The target is a CIP111-like protein from the Pentapetalae group of flowering plants, and the sequence shown may be just one domain of it.

Target sequence: MASRASVELHTLIYFRNQPIDTEARIVKIRSNGFIVFVPKYGIEGPVYLTTRAEKGSGEWRVDEQQQKIIKMDNNSLSYSVLQAVRIHMEVVERQPNRPKLQLTLIT

The site spans several strands and their neighbouring loops. The binder is a nanobody, numbered sequentially along its chain rather than by an antibody scheme.

Starting design: QVQLQESGGGLVQAGGSLRLSCAASGSDFRILLVDWDRQAPGKQRELVATILSMDRTVYADSVKGRFTISRDNAKNTVYLQMNSLKPEDTAVYYCNAFVRQGLSPGQRYWGQGTQVTVSS

Predicted structure:
Amino acid sequence: MASRASVELHTLIYFRNQPIDTEARIVKIRSNGFIVFVPKYGIEGPVYLTTRAEKGSGEWRVDEQQQKIIKMDNNSLSYSVLQAVRIHMEVVERQPNRPKLQLTLIT
Amino acid sequence: QVQLQESGGGLVQAGGSLRLSCAASGSDFRILLVDWDRQAPGKQRELVATILSMDRTVYADSVKGRFTISRDNAKNTVYLQMNSLKPEDTAVYYCNAFVRQGLSPGQRYWGQGTQVTVSS
Repeated sequence: MASRASVELHTLIYFRNQPIDTEARIVKIRSNGFIVFVPKYGIEGPVYLTTRAEKGSGEWRVDEQQQKIIKMDNNSLSYSVLQAVRIHMEVVERQPNRPKLQLTLIT
Repeated sequence: QVQLQESGGGLVQAGGSLRLSCAASGSDFRILLVDWDRQAPGKQRELVATILSMDRTVYADSVKGRFTISRDNAKNTVYLQMNSLKPEDTAVYYCNAFVRQGLSPGQRYWGQGTQVTVSS
């Protein structure tokens, strides 16, 4: 119990004021993006492909059998489980005293 | 300062099994992620299996249900159990790992590869 909360706090302190770009590995496809693992830091977290304004637009489809997410208007653009991607990591604090680590795709 | 050594390759008949090992040696380290890649003659290298911290495993479609990746933390060794082998599995198999020493960010280390040959 205390060890997980302690590790999470150390991660937020480490990356506060220290945003970075790094390699990540897609480990799970979701309907709105995917989960990545960041090998350099041992971090797992969500990456979203849709913005709030694009939510529900049907721009991406999930192929659960092949474990990929495919852009509907460009079938050559897809992301698959095991694929390496580059991501931007930064700590954001949308609410006071509630920092979060945010991972965003770099295209 | 960390070295990876693959072993367990060899010649096997189709339908057979092999177990590859990737042993890490060095001081004061922790394995964050291990990949097994393979490269067949004339083909691009492909990632076949990954094991992450917290023992999440991920497999390429071509090996799902036949290959199992696992690790033994006491021995700092990652295994690839390859069952129901096919001639198409013939390749040099490489292990590749992100390894952390102390509180520093992890660094990538590579093994030198082990040959797997599956005869029909």

Every structure and effect described here is a computed prediction, plausible but untested by experiment.

At the start, the binder's Asp35 forms a salt bridge with target Arg25, and its Arg56 forms another with target Glu44. Binder Leu33, Leu52 and Val58 cover a nonpolar patch made of target Val27, Phe37, Pro39, Val81 and Leu82, while CDR3 lies along the target loop from Pro39 to Tyr41.

Q: Should we prioritize Y59M when choosing which binders to make?

A: There is no particular reason to; predicted binding is unchanged. Tyr59 in CDR2 only grazes target Leu82, and methionine merely brushes Leu82 and Gln67. The starting design stays.

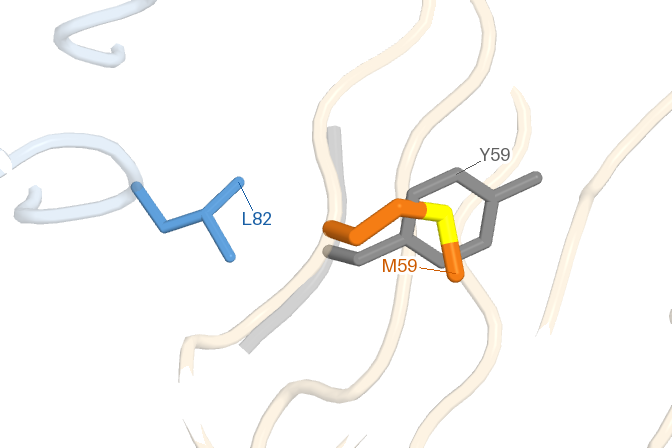
Y59M near target Leu82, with the old side chain in gray, the new one in orange and target residues in blue. The close-ups each come from a single predicted structure, whose polar contacts are dashed; some don't hold up in repeat predictions, and the text doesn't count them.

Q: Would the L33M variant outcompete the starting design for the target?

A: Yes, the prediction is that it would. Leu33 in CDR1 rests against target Phe37 and Pro39, and methionine keeps the same partners. Its unbranched, flexible side chain may fit this nonpolar surface more comfortably, though the contacts alone do not show why. L33M is carried forward.

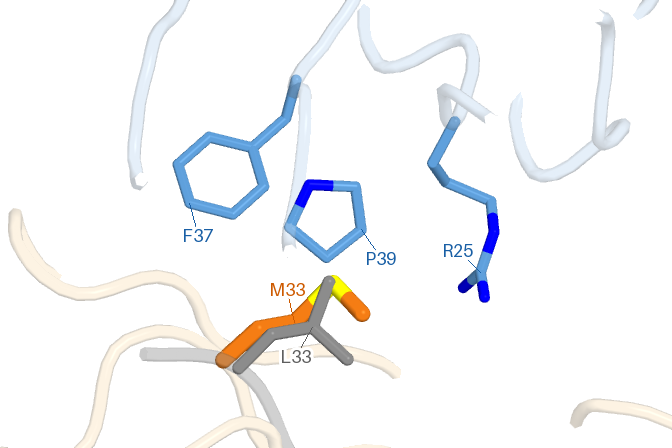
L33M with target Arg25, Phe37 and Pro39.

Q: Is D35Q+V58I+Y59D likely to gain or lose affinity?

A: It is predicted to lose affinity against the best design so far. In CDR1, neutral Gln35 gives up the salt bridge that Asp35 makes with target Arg25. In CDR2, Ile58 keeps valine's contacts with target Val27, Val81 and Leu82, and position 59 stays peripheral. The lost charge pair is the likeliest cause, although it is not tested alone.

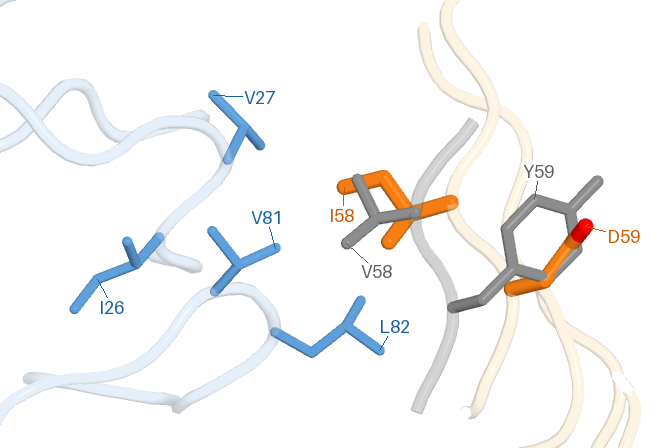
V58I and Y59D with target Ile26, Val27, Val81 and Leu82.

Q: Does the D35T+L52W+R100L variant lose affinity for the target?

A: Yes, the predicted loss is large, and the model cannot place the binder reliably. Thr35 has no charge to offer target Arg25, and tryptophan may crowd the spot where CDR2's Leu52 meets target Val27 and Phe37. Arg100 in CDR3 only skims target Lys40 and Tyr41 beforehand. The blame cannot be divided among these mutations.

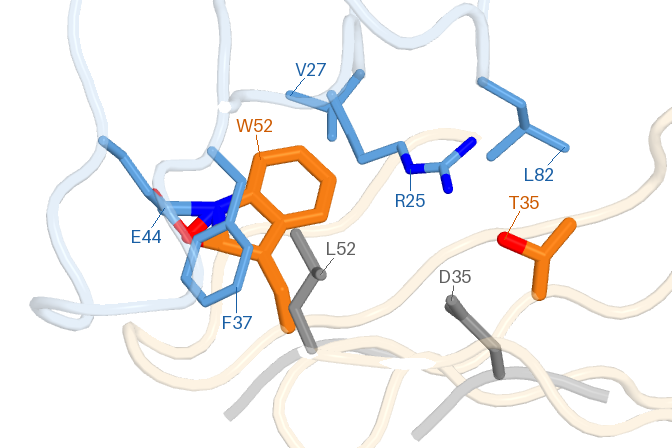
L52W and D35T with target Arg25, Val27, Phe37, Glu44 and Leu82.

Q: After F98M+P105S+R108F, does the binder bind more or less avidly?

A: Far less avidly, the model suggests, with no dependable pose. All these mutations fall in CDR3, where Phe98 lies against target Pro39 and Lys40, and Pro105 against target Tyr41. Replacing both rings may loosen the loop and its packing. Removing Arg108's positive charge from beside target Arg25 sounds helpful, but any benefit is hidden here.

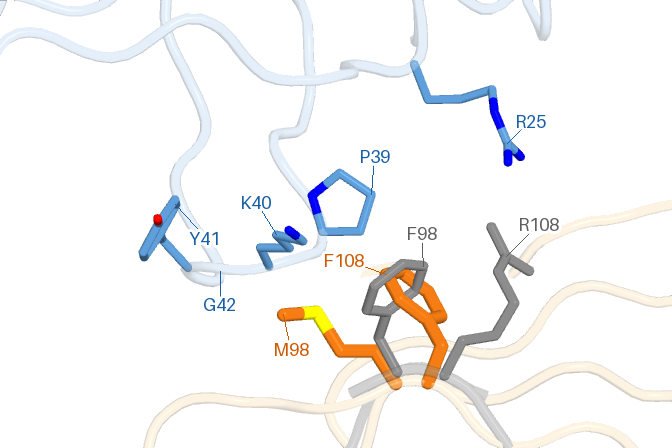
F98M and R108F, overlaid on the earlier design's pose, with target Arg25, Pro39, Lys40, Tyr41 and Gly42.

Q: Should we prioritize G106S?

A: Not especially; computed binding stays about the same. Gly106 in CDR3 makes a backbone-to-backbone hydrogen bond with target Lys40. Serine keeps it, leans on Lys40 and adds a hydrogen bond to the backbone of target Pro39. Meanwhile binder Phe98 loses its contact with Lys40, so gains and losses may cancel. Gly106 stays for now.

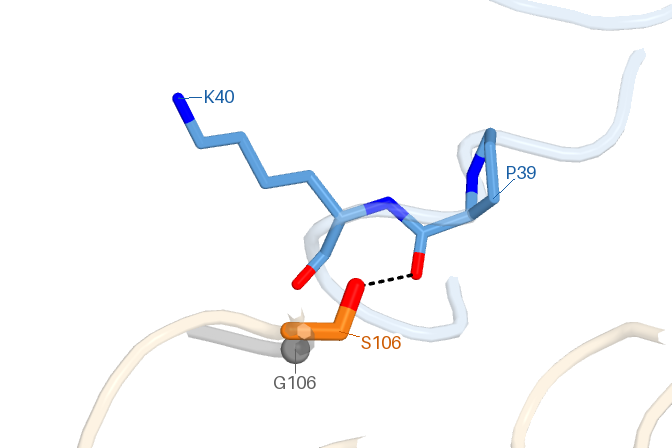
G106S with target Pro39 and Lys40.

Q: Would T50S outcompete the best design so far?

A: Probably not; the predictions look evenly matched. Thr50 in CDR2 hydrogen-bonds to target Arg25, and serine does the same. Both carry a hydroxyl, so threonine's extra methyl appears dispensable. We keep Thr50.

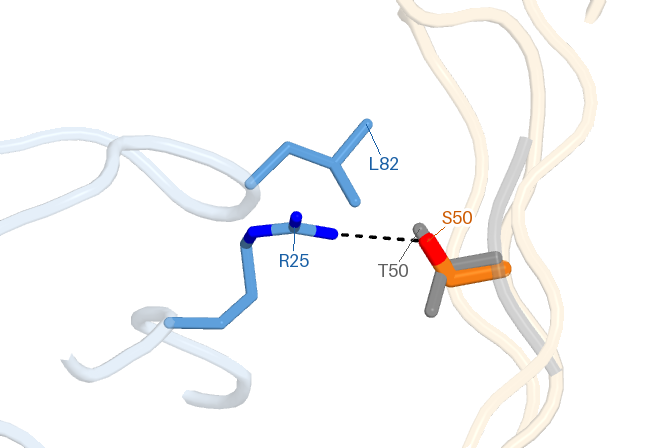
T50S with target Arg25 and Leu82.

Q: Is the M54S variant likely to gain or lose affinity?

A: It is predicted to gain a great deal. Both methionine and serine at this CDR2 position make only glancing contact with target Glu44. The one new feature, binder Arg56 coming close to target Lys28, puts like charges together, so the contacts do not explain the gain. Perhaps a small polar residue suits this spot beside a carboxylate better than a long nonpolar one. M54S joins L33M in the best design so far.

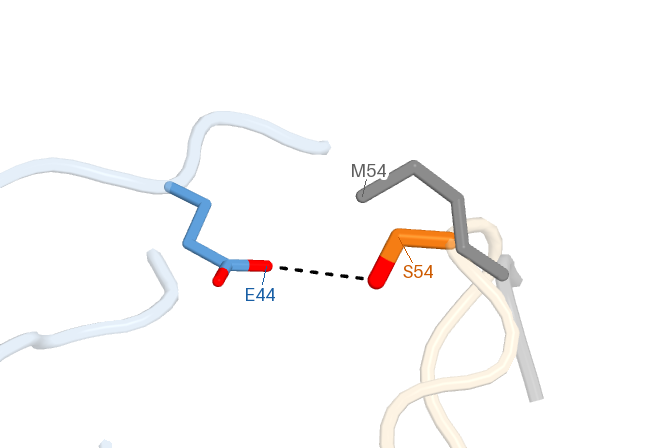
M54S with target Glu44.

Q: Does L32I+L52Q+R108K lose affinity?

A: Yes, heavily, according to the prediction. Position 32 in CDR1 shifts from target Gly42 to Phe37 and Pro39, Gln52 keeps target Phe37 but leaves Val27, and Lys108 finds no lasting partner.

Elsewhere, binder Pro105 gains contact with target Lys40 as Phe98 loses it. Binder Met33 leaves target Arg25, which it touches in the best design so far, and Arg56 moves away from target Lys28. A polar amide on the nonpolar patch is a reasonable suspect, but the rearrangement is too broad to pin on one mutation.

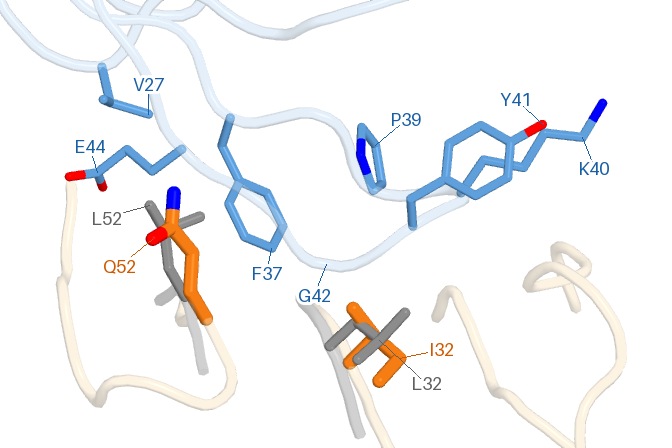
L32I and L52Q with target Val27, Phe37, Glu44 and the stretch from Pro39 to Gly42.

Q: After Y59F, does the binder bind more or less avidly?

A: Apparently neither; predicted binding holds steady. Tyr59 lightly brushes target Gln67, Val81 and Leu82. With phenylalanine, a backbone hydrogen bond to Gln67 appears, and binder Asp61 bonds to Gln67 too. Such bonds at the rim may be worth little because water competes for them. Tyr59 stays.

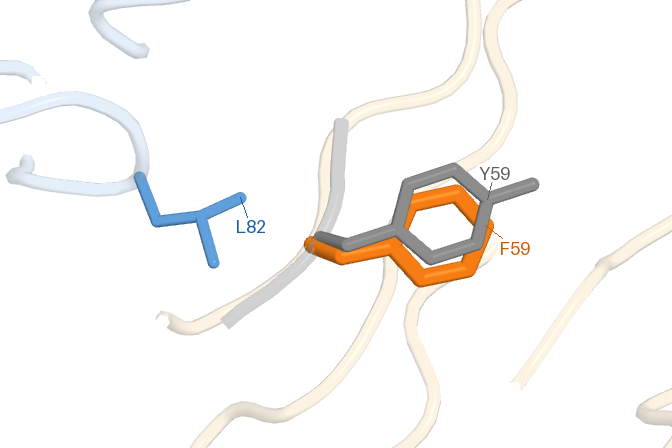
Y59F near target Leu82.

Q: Should we move S53I up the queue of binders to make?

A: Nothing argues for it; modelled binding is much the same. Ser53 in CDR2 hardly reaches target Phe37, whereas isoleucine settles against the ring. Extra nonpolar contact does not always pay, and the contacts do not say what offsets it here. We keep Ser53.

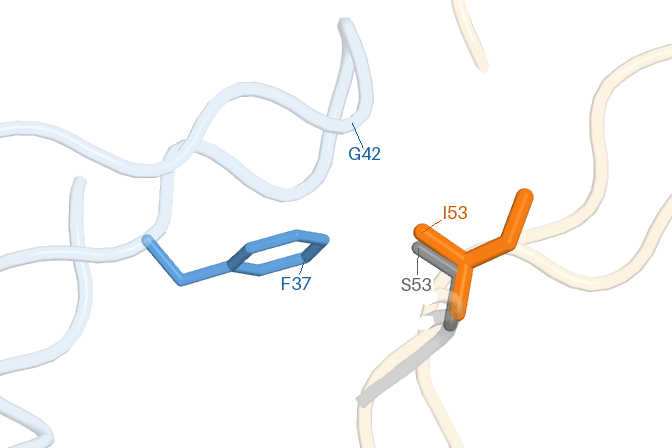
S53I with target Phe37 and Gly42.

Q: Would M33A+T50S+S54D outcompete the best design so far?

A: No, it is predicted to lose badly, and no convincing complex emerges. Alanine is too short to replace Met33 against target Arg25, Phe37 and Pro39, and Asp54 would bring a negative charge near target Glu44. Since T50S alone is tolerated, suspicion falls on the other two mutations.

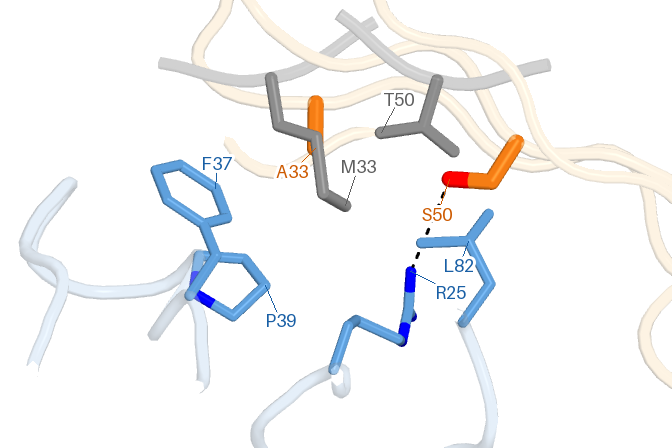
M33A and T50S with target Arg25, Phe37, Pro39 and Leu82.

Q: Is S54G+R100K+G106R likely to gain or lose affinity?

A: A steep loss is predicted, with the binder's position left uncertain. In the best design so far, Arg100 hydrogen-bonds to the backbone of target Tyr41, and lysine may not reproduce that bond. Arg106 would put bulk and positive charge against target Lys40, while Gly54 may loosen CDR2. Any of these could contribute.

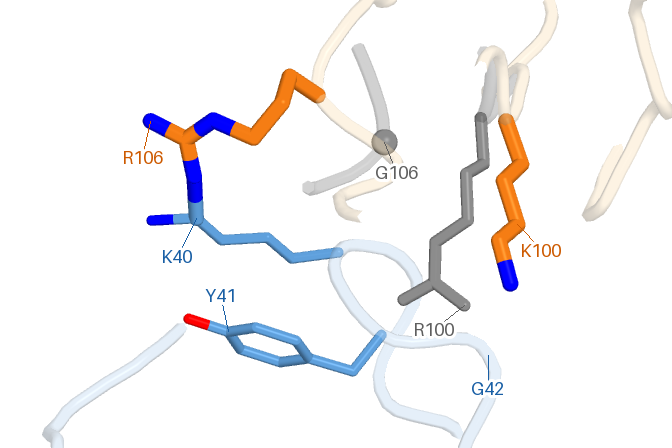
G106R and R100K with target Lys40, Tyr41 and Gly42.

Q: Does the L52F+V58F+G106Q variant lose affinity?

A: Yes, the computed drop is large, and again there is no trustworthy pose. Leu52 and Val58 already sit against target Val27 and its nonpolar neighbours, so two aromatic rings may overfill the space. Glutamine also adds bulk where Gly106 meets the backbone of target Lys40. Crowding is plausible, but we cannot locate it.

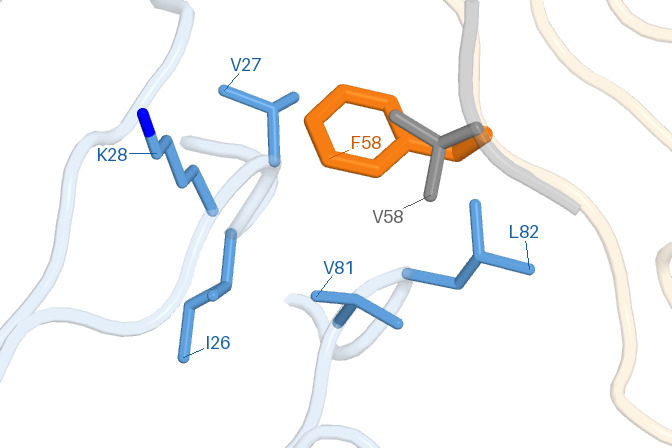
V58F, overlaid on the earlier design's pose, with target Ile26, Val27, Lys28, Val81 and Leu82.

Q: After Y59H, does the binder bind more or less avidly?

A: Neither, it seems; the prediction barely moves. As with phenylalanine, tyrosine's faint contacts give way to a backbone hydrogen bond with target Gln67, and binder Asp61 also bonds to Gln67. The kind of ring seems to matter little, and Tyr59 remains.

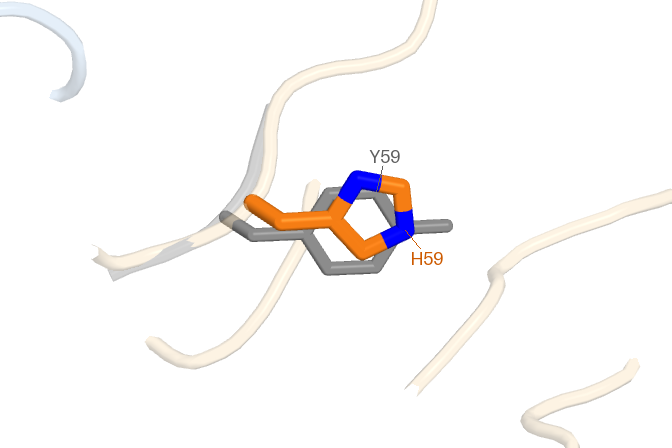
Y59H, with no target residue close enough to be drawn.

Q: Should we prioritize L52V+F98W+G106A?

A: Yes, prioritize it; predicted binding rises. The smaller Val52 lets go of target Val27 but keeps Phe37, and binder Leu32 moves from target Gly42 onto Phe37. Trp98 covers target Pro39 and Lys40 as phenylalanine does. Ala106 preserves the backbone bond to Lys40 and adds packing against it.

The set may fit more snugly around Phe37 and Lys40, but no single mutation can claim the credit. All three are carried forward.

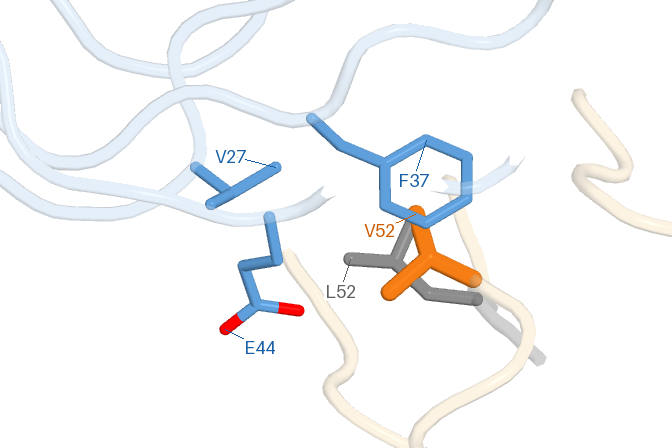
L52V with target Val27, Phe37 and Glu44.

Q: Would W98Q outcompete the best design so far?

A: Probably not; the two are modelled as evenly matched. Glutamine keeps tryptophan's contact with target Pro39 and gives up the one with Lys40. An aromatic ring therefore seems optional here, perhaps because binder Ala106 also covers Lys40. Trp98 stays.

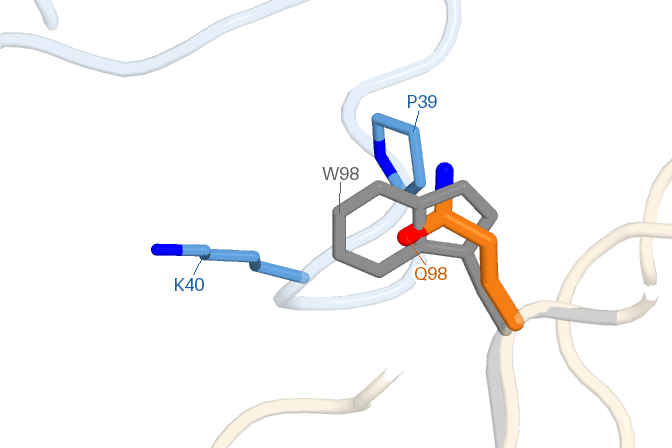
W98Q with target Pro39 and Lys40.

Q: Is the Y59V variant likely to gain or lose affinity?

A: Likely neither; predicted affinity holds. Tyrosine here skims target Val81 and Leu82, and valine skims Gln67 and Leu82. This side chain seems to contribute little, and we leave it as tyrosine.

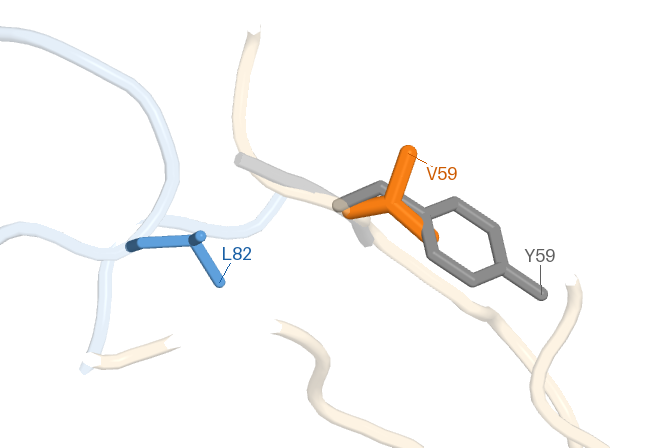
Y59V near target Leu82.

Q: Does P105F lose affinity for the target?

A: No, affinity is preserved in the model. Phenylalanine keeps proline's contact with target Tyr41 and extends to Lys40, while the binder's framework residue Leu47 gains contact with target Arg25. Proline's rigidity thus appears unnecessary, but the added contacts bring no clear benefit, so Pro105 stays.

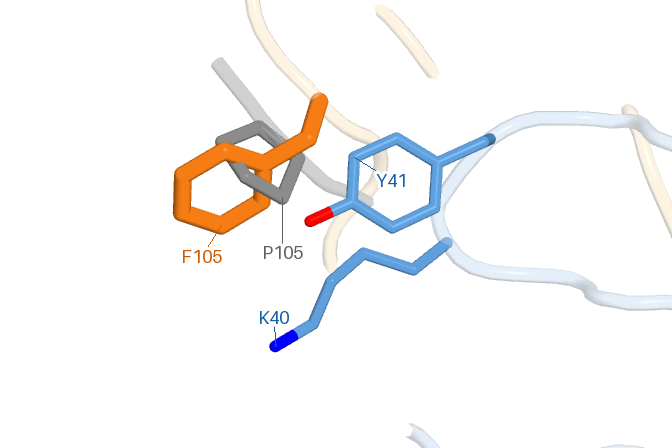
P105F with target Lys40 and Tyr41.

The best design overall carries L33M+L52V+M54S+F98W+G106A. It is predicted to bind far better than the start, with a confidently modelled interface in which binder Ser54 now hydrogen-bonds to target Glu44.

Final design: QVQLQESGGGLVQAGGSLRLSCAASGSDFRILMVDWDRQAPGKQRELVATIVSSDRTVYADSVKGRFTISRDNAKNTVYLQMNSLKPEDTAVYYCNAWVRQGLSPAQRYWGQGTQVTVSS

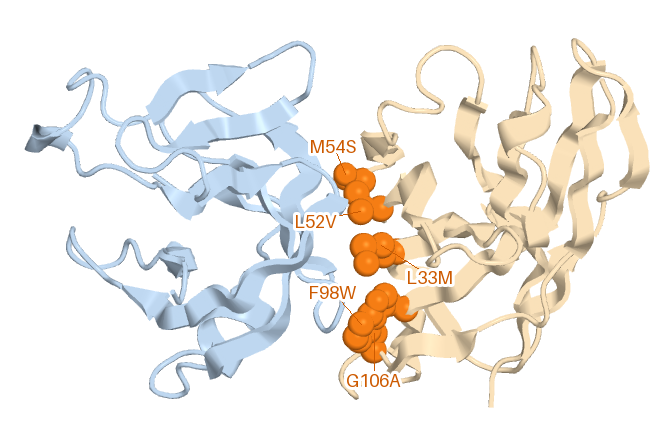
The whole final complex, with the target in pale blue, the binder in pale orange and the side chains that differ from the start as orange spheres.

So what does this target want from a binder? The predictions favor polar partners for its charged residues: Asp35 and a hydroxyl at binder position 50 for target Arg25, and Arg56 and a small serine at 54 for target Glu44. On the nonpolar patch they favor modest aliphatic side chains, with Met33 over target Phe37 and Pro39, Leu32 and Val52 against Phe37, and Val58 against Val27, Val81 and Leu82. In CDR3 they favor a small residue at 106 that keeps the backbone bond to target Lys40, with position 98 covering Pro39 and position 105 covering Tyr41. Binder position 59 accepts varied side chains with little predicted effect.

The predictions argue against removing the charge at binder position 35, cutting 33 down to alanine, or placing an acid at 54. They also disfavor aromatics at 52 or 58, glutamine at 52, and long side chains at 106. Each of these warnings comes from a variant with several mutations, so each remains an inference.